# Minibinder variants against protein E6 of human papillomavirus type 41

The target was protein E6 from human papillomavirus type 41.

Target sequence: MASTSGVGSVGPASCCETQKPHTIRELCLAQQITYPCIQLCCHYCYKILSVLDIYAFDQSCLYLSWGEGGPTGICSQCTRVLARLEFTARHEVSCAASRLPHFIGQSLSDLEVRCVRCLALLQSVEKDYILREDLSVHRIGGIWRGTCVRCMVGLY

Starting binder sequence: GMTPQQMLQRARELIAEMEQLMEQNRKEATPARQDRFLEAFEELAVLAEAALFLEDKEALEQIMEAVRQFRRKHNDPHLDPSAQN

The two are predicted to dock like this:
Amino acid sequence: MASTSGVGSVGPASCCETQKPHTIRELCLAQQITYPCIQLCCHYCYKILSVLDIYAFDQSCLYLSWGEGGPTGICSQCTRVLARLEFTARHEVSCAASRLPHFIGQSLSDLEVRCVRCLALLQSVEKDYILREDLSVHRIGGIWRGTCVRCMVGLY
Amino acid sequence: GMTPQQMLQRARELIAEMEQLMEQNRKEATPARQDRFLEAFEELAVLAEAALFLEDKEALEQIMEAVRQFRRKHNDPHLDPSAQN
Repeated sequence: MASTSGVGSVGPASCCETQKPHTIRELCLAQQITYPCIQLCCHYCYKILSVLDIYAFDQSCLYLSWGEGGPTGICSQCTRVLARLEFTARHEVSCAASRLPHFIGQSLSDLEVRCVRCLALLQSVEKDYILREDLSVHRIGGIWRGTCVRCMVGLY
Repeated sequence: GMTPQQMLQRARELIAEMEQLMEQNRKEATPARQDRFLEAFEELAVLAEAALFLEDKEALEQIMEAVRQFRRKHNDPHLDPSAQN
């Protein structure tokens, strides 16, 4: 509550400033559109994101890019190409999942880890499978990644 | 096979084409231009992987520098998968 005595006030400008939505879910809410029923372009290829692309984007904790033409996200195809380029540029070490505690003092089951190919967050059952089969995990730019089931079977 | 100089030149050509396609698609997207962008983007990744496989450090470094410049120019930090867990 501002005083009429001339003390500084929190102006209407700060109250009127609206923060742009970060996720597609937030964008849908702001535009009164049922999530995920929105037409949103990929930042790179400009294809309309599929329903699966929309869910994957929000689950990957990526945020919308706000440019002159409005918001864009990123489709799964472009995400996979970016992940390939990152792997090529920043791969440091690969090892069997059982060796991860030797590097960081934690098991894969206790770590939030994304897929090396599609950046999807690995589910507990996927991490359990990787441990049981002692499949590889990878350190890329200081961040550990594994391979999700879809990318294991070539569905990417 | 391609020489290191040929790989770098091809990567630069792909990036220039990708930038042109992004500008064209921003104004008016077409399926053909969208598909061509994805093909070029995938070929760029293949070139980088080829340079790594051949253990050509100079070619790989130069290709990845070109890719970093492309990403810096066109990438929003919030869309950067390398900044994610």

All structures and binding outcomes were predicted by computation, and none was measured.

## p.Gln6Glu + p.Glu28Lys + p.His78Phe

In the starting binder, the first template for editing, Gln6 and Glu28 had no stable target partners. His78 lay against target Tyr63, their backbones sharing a hydrogen bond. The variant was predicted to be a better binder and became the template.

Phe78 settled among target His43, Tyr44, Phe57, Leu62, Gly73 and Ile74. This largely hydrophobic pocket plausibly suited a nonpolar ring, although that edit was not tested alone.

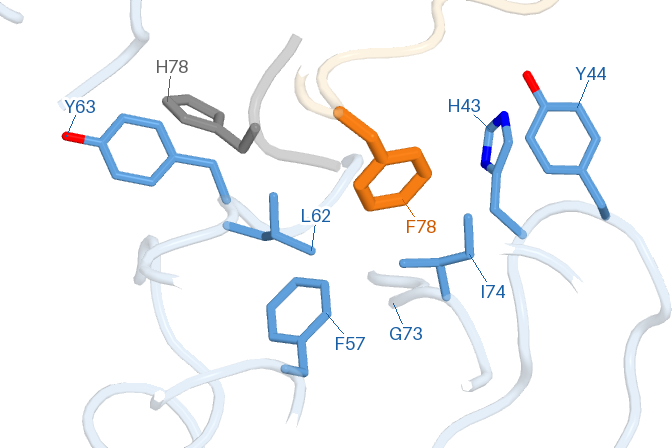
Binder p.His78Phe near target His43, Tyr44, Phe57 and Ile74, with the old binder overlaid on the new pose (old side chain gray, new orange, target blue). Throughout, dashed lines are the polar contacts of just the one model drawn; a bond that most other predictions lack is treated as absent in the text.

## p.Phe41Ile + p.Glu42Asp + p.Asp76His + p.Pro81Gln

Binder Phe41 contacted target Tyr44, Cys78, Val81 and Leu82, while Glu42 grazed target Val81 and Arg84. Asp76 hydrogen-bonded to target Tyr44, and Pro81 lacked a consistent partner. Modelled binding showed a large loss relative to the template.

No reliable pose emerged. Shrinking the well-surrounded Phe41 may have hollowed out the hydrophobic interface, but the other edits could have contributed.

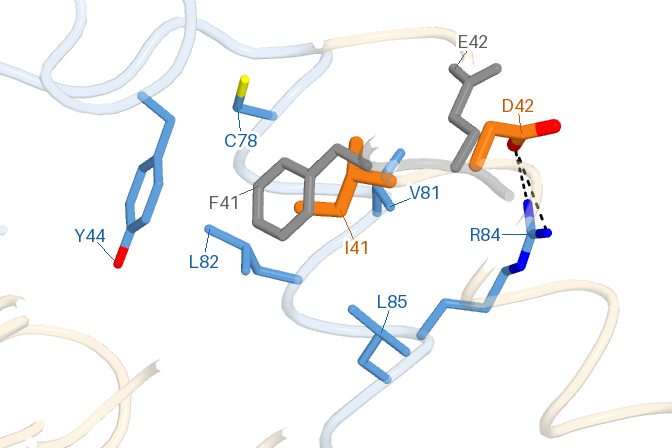
Binder p.Phe41Ile + p.Glu42Asp near target Tyr44, Val81, Leu82 and Arg84.

## p.Phe78His + p.Ser82Glu + p.Asn85Gln

Binder Phe78 occupied the pocket around target Ile74, Ser82 brushed target Arg90, and Asn85 made no lasting contact. The edits were expected to make the binder looser than the template.

His78 formed hydrogen bonds with target His43, Tyr63, Ser65 and Thr72, and Gln85 reached target Arg90 and Ile143. The polar bonds may not have repaid the cost of shedding water in this template, though the histidine's effect was not isolated.

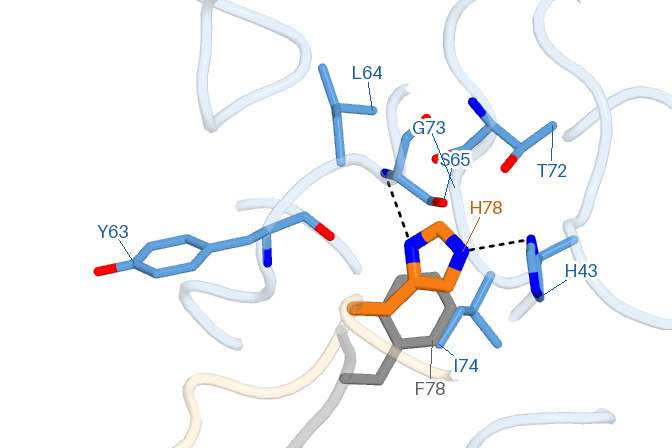
Binder p.Phe78His near target His43, Tyr63, Ser65 and Thr72.

## p.Gln34Tyr + p.Asp35Glu + p.Pro81Lys

Binder Gln34 hydrogen-bonded to the backbone of target Tyr46, Asp35 formed a salt bridge with target Lys47, and Pro81 was unengaged. The prediction was a worse binder.

Tyr34 rested against target Cys45 and Lys47 without the hydrogen bond, Glu35 lost the bridge, and Lys81 only skimmed the target. Losing these polar links on helix 2 was a plausible cause.

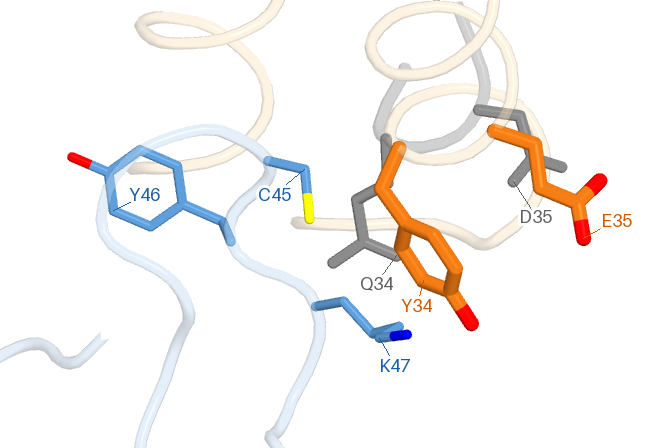
Binder p.Gln34Tyr + p.Asp35Glu near target Cys45, Tyr46 and Lys47.

## p.Phe78Arg + p.Leu79Trp + p.Asn85Asp

Binder Phe78 filled its pocket, Leu79 lightly touched target Leu62 and Leu119, and Asn85 had no regular partner. Computed binding fell far below that of the template.

Arg78 left the pocket, while Trp79 spread over target Leu62, Leu82, Ala83 and Leu119 and hydrogen-bonded to target Glu86. The difficulty of burying a charge at position 78 probably contributed, although the edits were not separated.

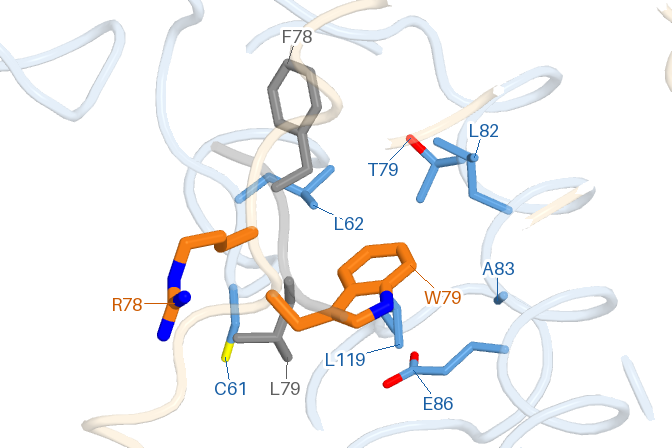
Binder p.Phe78Arg + p.Leu79Trp near target Leu62, Leu82, Glu86 and Leu119.

## p.Pro77Ala

Binder Pro77, in helix 3, rested on target Ser65. Alanine was predicted to make the binder tighter, and this variant became the template.

Ala77 itself only grazed target Tyr63 and Ser65. Contacts shifted elsewhere, with binder Phe41 gaining target Leu85 and binder Met64 losing it. Because proline lacks the amide hydrogen used in helical bonding, the benefit may have come from a more relaxed backbone.

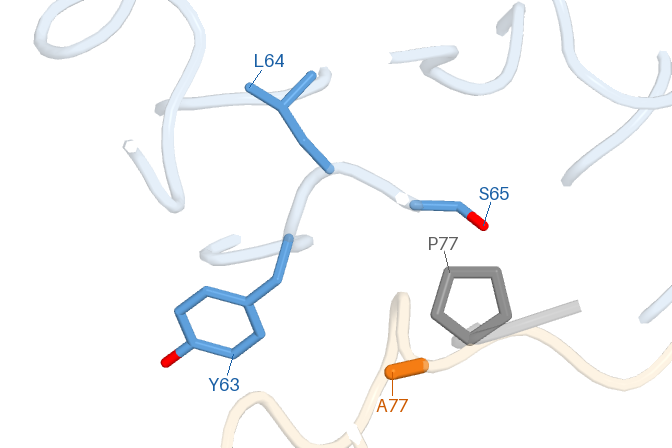
Binder p.Pro77Ala near target Tyr63, Leu64 and Ser65.

## p.Val46Glu

Binder Val46, in helix 2, made marginal contact with target Arg84. The edit was modelled as a roughly neutral change, and the template was kept.

Glu46 remained equally peripheral and formed no salt bridge, suggesting that a nearby opposite charge was not enough.

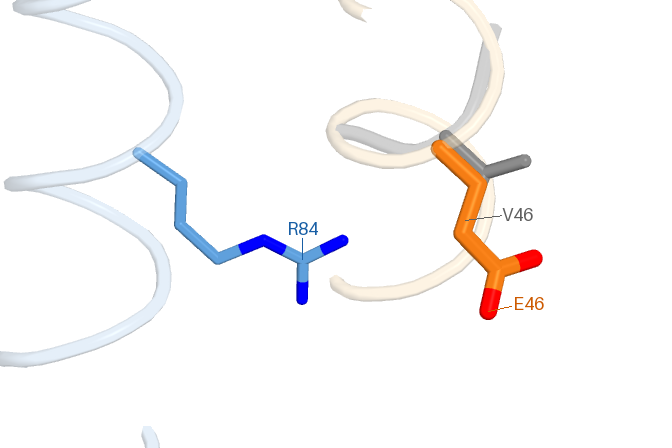
Binder p.Val46Glu near target Arg84.

## p.Leu38Tyr

Binder Leu38 lay against target Cys45, Lys47 and Gln77. Predicted binding was on a par with the template.

Tyr38 contacted target Gln77 and Val81, while binder Glu42 lost its links to target Gln77, Val81 and Arg84. The larger ring apparently traded one set of interactions for another.

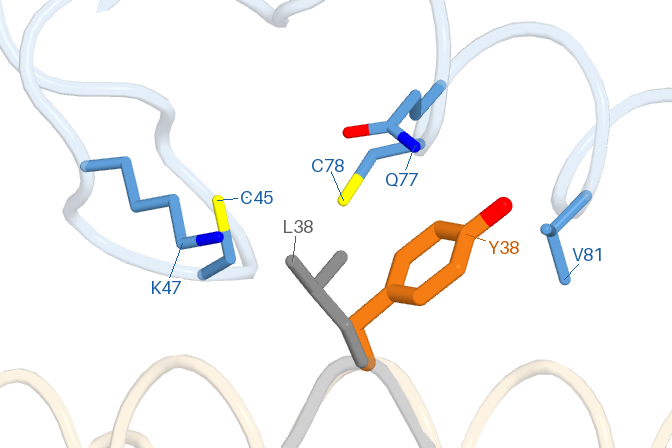
Binder p.Leu38Tyr near target Cys45, Lys47, Gln77 and Val81.

## p.Val46Glu + p.Arg71Leu + p.Asn75Phe + p.Ala83Lys

Binder Val46 grazed target Arg84, and Arg71 skimmed target Tyr44, Leu82, Glu86 and Arg90. Neither Asn75 nor Ala83 engaged the target consistently. The edits gave a tighter predicted binder, and all entered the template.

Leu71 met target Leu85, Glu86 and Arg90, and Phe75 covered target Ile74, Leu82 and Leu119. Binder Asp76 gained a salt bridge to target Arg90. Since Glu46 had been neutral alone and Lys83 found no partner, added hydrophobic burial along helix 3 was the likeliest explanation, with the shares of positions 71 and 75 unresolved.

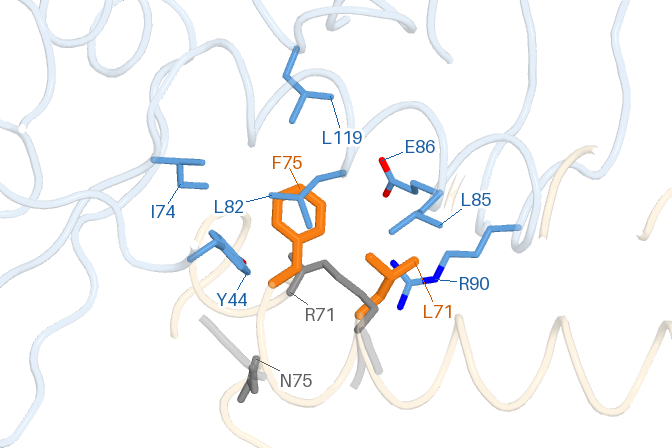
Binder p.Arg71Leu + p.Asn75Phe near target Ile74, Leu82, Leu85 and Leu119.

## p.Phe75Leu + p.Phe78Met + p.Leu79Ile

Binder Phe75 covered the patch around target Leu82, Phe78 held its pocket, and Leu79 touched target Arg114. The computed change was about neutral.

Leu75 retained target Leu82 and Leu119, Met78 stayed in the pocket, and the Ile79 backbone hydrogen-bonded to target Arg114. Preserving nonpolar character seemed sufficient.

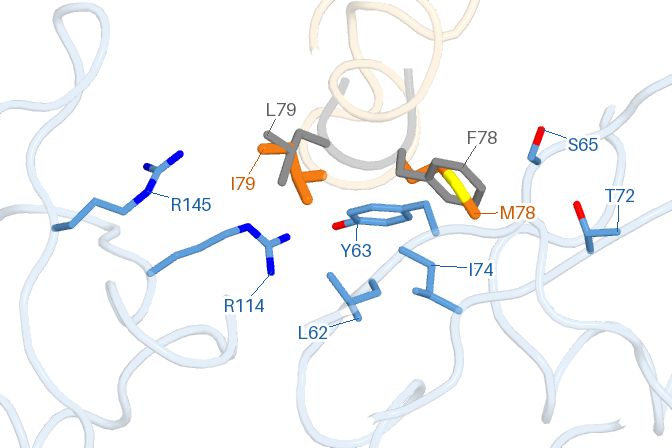
Binder p.Phe78Met + p.Leu79Ile near target Tyr63, Ile74 and Arg114.

## p.Gln9Lys + p.Phe75Leu + p.Phe78His

Binder Gln9 had no stable partner, whereas Phe75 and Phe78 both bore on target Ile74. Modelled binding was level with the template.

Lys9 remained unengaged, and Leu75 contacted target Leu82 and Glu86. His78 kept to the pocket, hydrogen-bonding to target Tyr44 and Tyr63. Histidine had earlier accompanied a loss, so either its cost depended on its surroundings or the other edits had caused that loss.

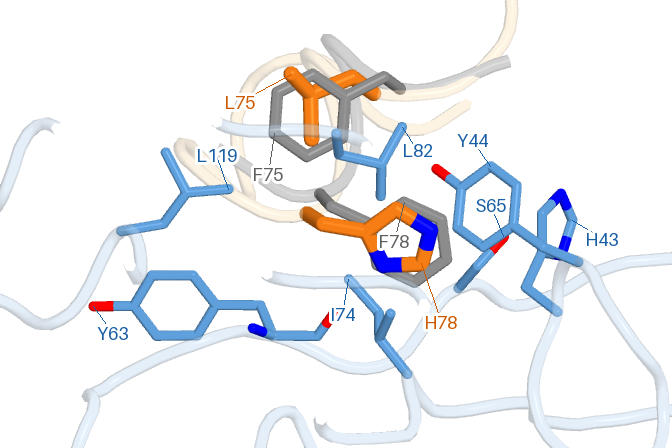
Binder p.Phe75Leu + p.Phe78His near target Tyr44, Tyr63, Ile74 and Leu82.

## p.Gln34Leu + p.Val67Trp + p.Phe75Tyr

Binder Gln34 bonded to the backbone of target Tyr46, Val67 sat against target Leu85 and Ala89, and Phe75 covered its hydrophobic patch. The edits were predicted to make the binder much looser.

Leu34 lost the hydrogen bond, and neighbouring Asp35 lost its bridge to target Lys47. Trp67 shifted to target Thr88, and Tyr75 hydrogen-bonded to target Glu86. Crowding by tryptophan, lost polar links and a hydroxyl on a nonpolar patch were all possible causes.

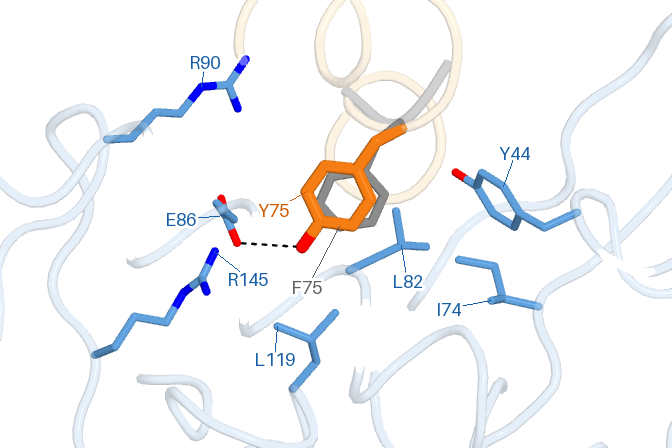
Binder p.Phe75Tyr near target Ile74, Leu82, Glu86 and Leu119.

## p.Met64Val

Binder Met64, in helix 3, contacted target Thr88 and Ala89. The prediction indicated an essentially neutral change.

Val64 kept only target Ala89, suggesting that methionine's longer reach was dispensable.

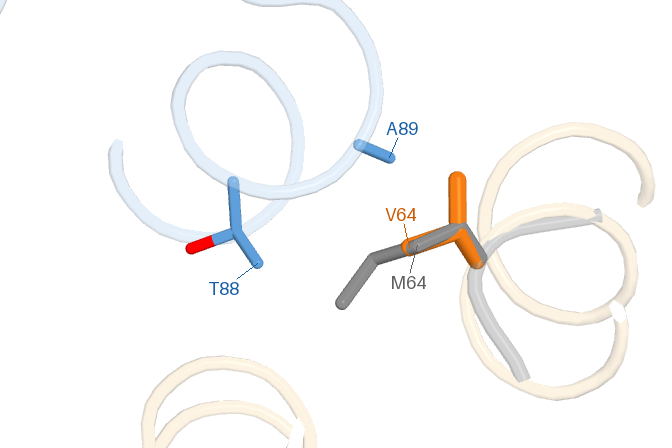
Binder p.Met64Val near target Thr88 and Ala89.

## p.Met22Asn + p.Arg26Met + p.Asp35Gln + p.Leu52Ser

Binder Met22, Arg26 and Leu52 rested on target Tyr44, Tyr46 and Thr88, respectively, and Asp35 paired with target Lys47. Computed binding showed near parity with the template.

Asn22 hydrogen-bonded to the target backbone at His43 and Tyr44, and Met26 retained target Tyr46. Gln35 lost the salt bridge, and Ser52 scarcely reached target Thr88. Either the new bonds compensated or the lost contacts mattered little.

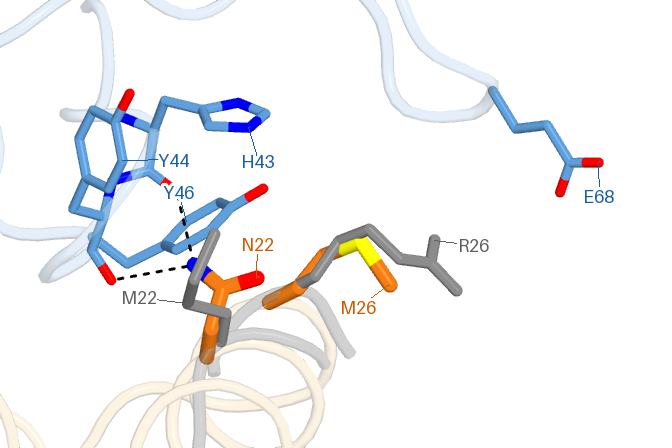
Binder p.Met22Asn + p.Arg26Met near target His43, Tyr44 and Tyr46.

## p.Phe75Leu + p.Phe78Met + p.Ser82Ala

Binder Phe75 and Phe78 flanked target Ile74, while Ser82 made no persistent contact. The variant was expected to bind neither more tightly nor more loosely.

Leu75 again held target Leu82 and Leu119, Met78 kept the backbone bond to target Tyr63, and Ala82 stayed free. Aromatic rings appeared optional at both sites.

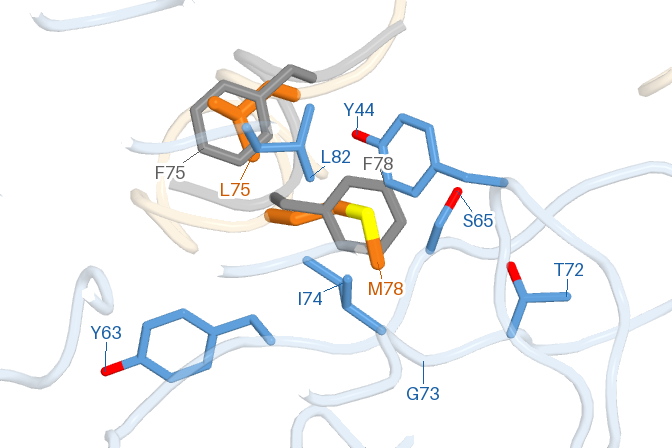
Binder p.Phe75Leu + p.Phe78Met near target Tyr63, Ile74 and Leu82.

## p.Glu46Asp + p.Leu60Lys + p.Leu79Ile

Binder Glu46 brushed target Arg84, Leu60 lacked a target partner, and Leu79 lay on target Arg114. The modelled effect was roughly neutral.

Asp46 formed a salt bridge with target Arg84, Ile79 added target Leu62, and Lys60 remained unengaged. The added contacts did not explain the unchanged outcome.

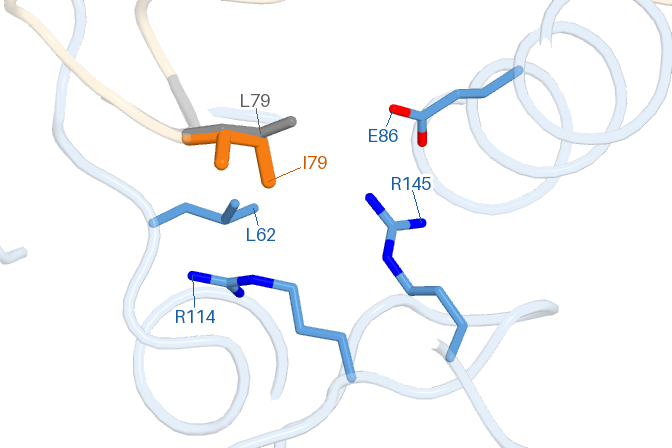
Binder p.Leu79Ile near target Leu62 and Arg114.

## p.Arg68Thr + p.Phe78Leu + p.Pro81Val

Binder Arg68 hydrogen-bonded to the backbone of target Ala89, Phe78 filled its pocket, and Pro81 touched target Tyr63. Predicted binding approximately matched the template.

Thr68 and Val81 largely disengaged, while Leu78 retained target Ser65, Ile74 and the backbone bond to Tyr63. A smaller hydrophobic residue apparently sufficed in this template.

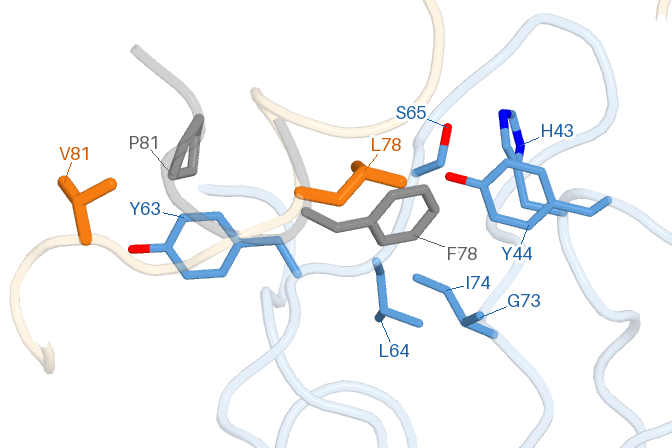
Binder p.Phe78Leu + p.Pro81Val near target Tyr63, Ser65 and Ile74.

## p.Phe75Leu

Binder Phe75 contacted target Ile74, Leu82 and Leu119. Leucine alone left predicted binding neither appreciably tighter nor looser.

Leu75 kept only target Leu82, suggesting that partial coverage of this patch was enough.

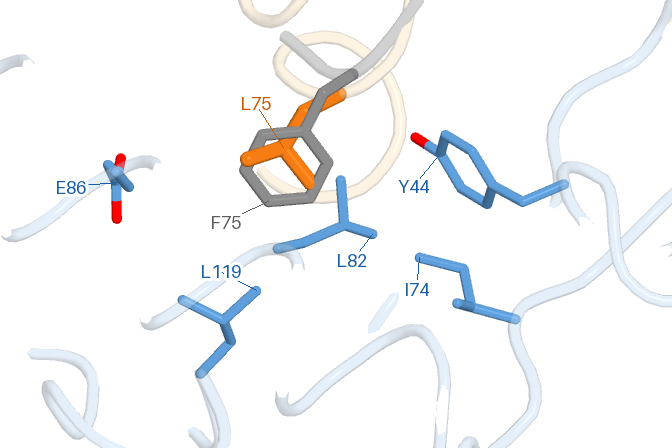
Binder p.Phe75Leu near target Ile74, Leu82 and Leu119.

## Final design and target preferences

The best design carried p.Gln6Glu + p.Glu28Lys + p.Val46Glu + p.Arg71Leu + p.Asn75Phe + p.Pro77Ala + p.His78Phe + p.Ala83Lys. It was predicted to bind far better than the starting binder, with a confidently modelled interface.

Final binder sequence: GMTPQEMLQRARELIAEMEQLMEQNRKKATPARQDRFLEAFEELAELAEAALFLEDKEALEQIMEAVRQFLRKHFDAFLDPSKQN

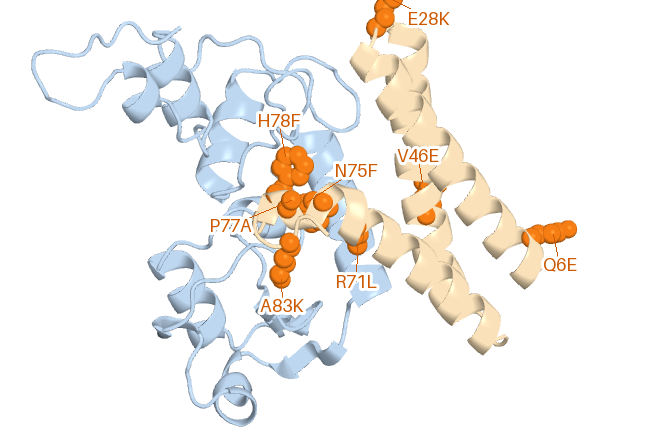
The final complex, with the target pale blue, the binder pale orange and side chains differing from the start as orange spheres.

The predictions favored a broad hydrophobic face on binder helices 2 and 3. Binder Phe41 lay among target Tyr44, Cys78, Val81, Leu82 and Leu85, supported by binder Phe37, Val67, Phe70 and Leu71. Phenylalanine or leucine suited position 75, over target Leu82. Position 78 accepted phenylalanine, methionine or leucine beside target Ile74, and histidine less consistently. Alanine was preferred to proline at 77.

Polar links bordered this face: binder Gln34 to target Tyr46, Asp35 to target Lys47, Glu42 and Glu49 to target Arg84, and Asp76 to target Arg90. The Lys47 bridge was not indispensable, and binder positions 38, 46, 64 and 68 tolerated the replacements tried.

The predictions disfavored variants that shrank binder Phe41, put arginine at 78, replaced Gln34, or combined tryptophan at 67 with tyrosine at 75. Each caution rested on variants with several edits, so none was traced to a single residue.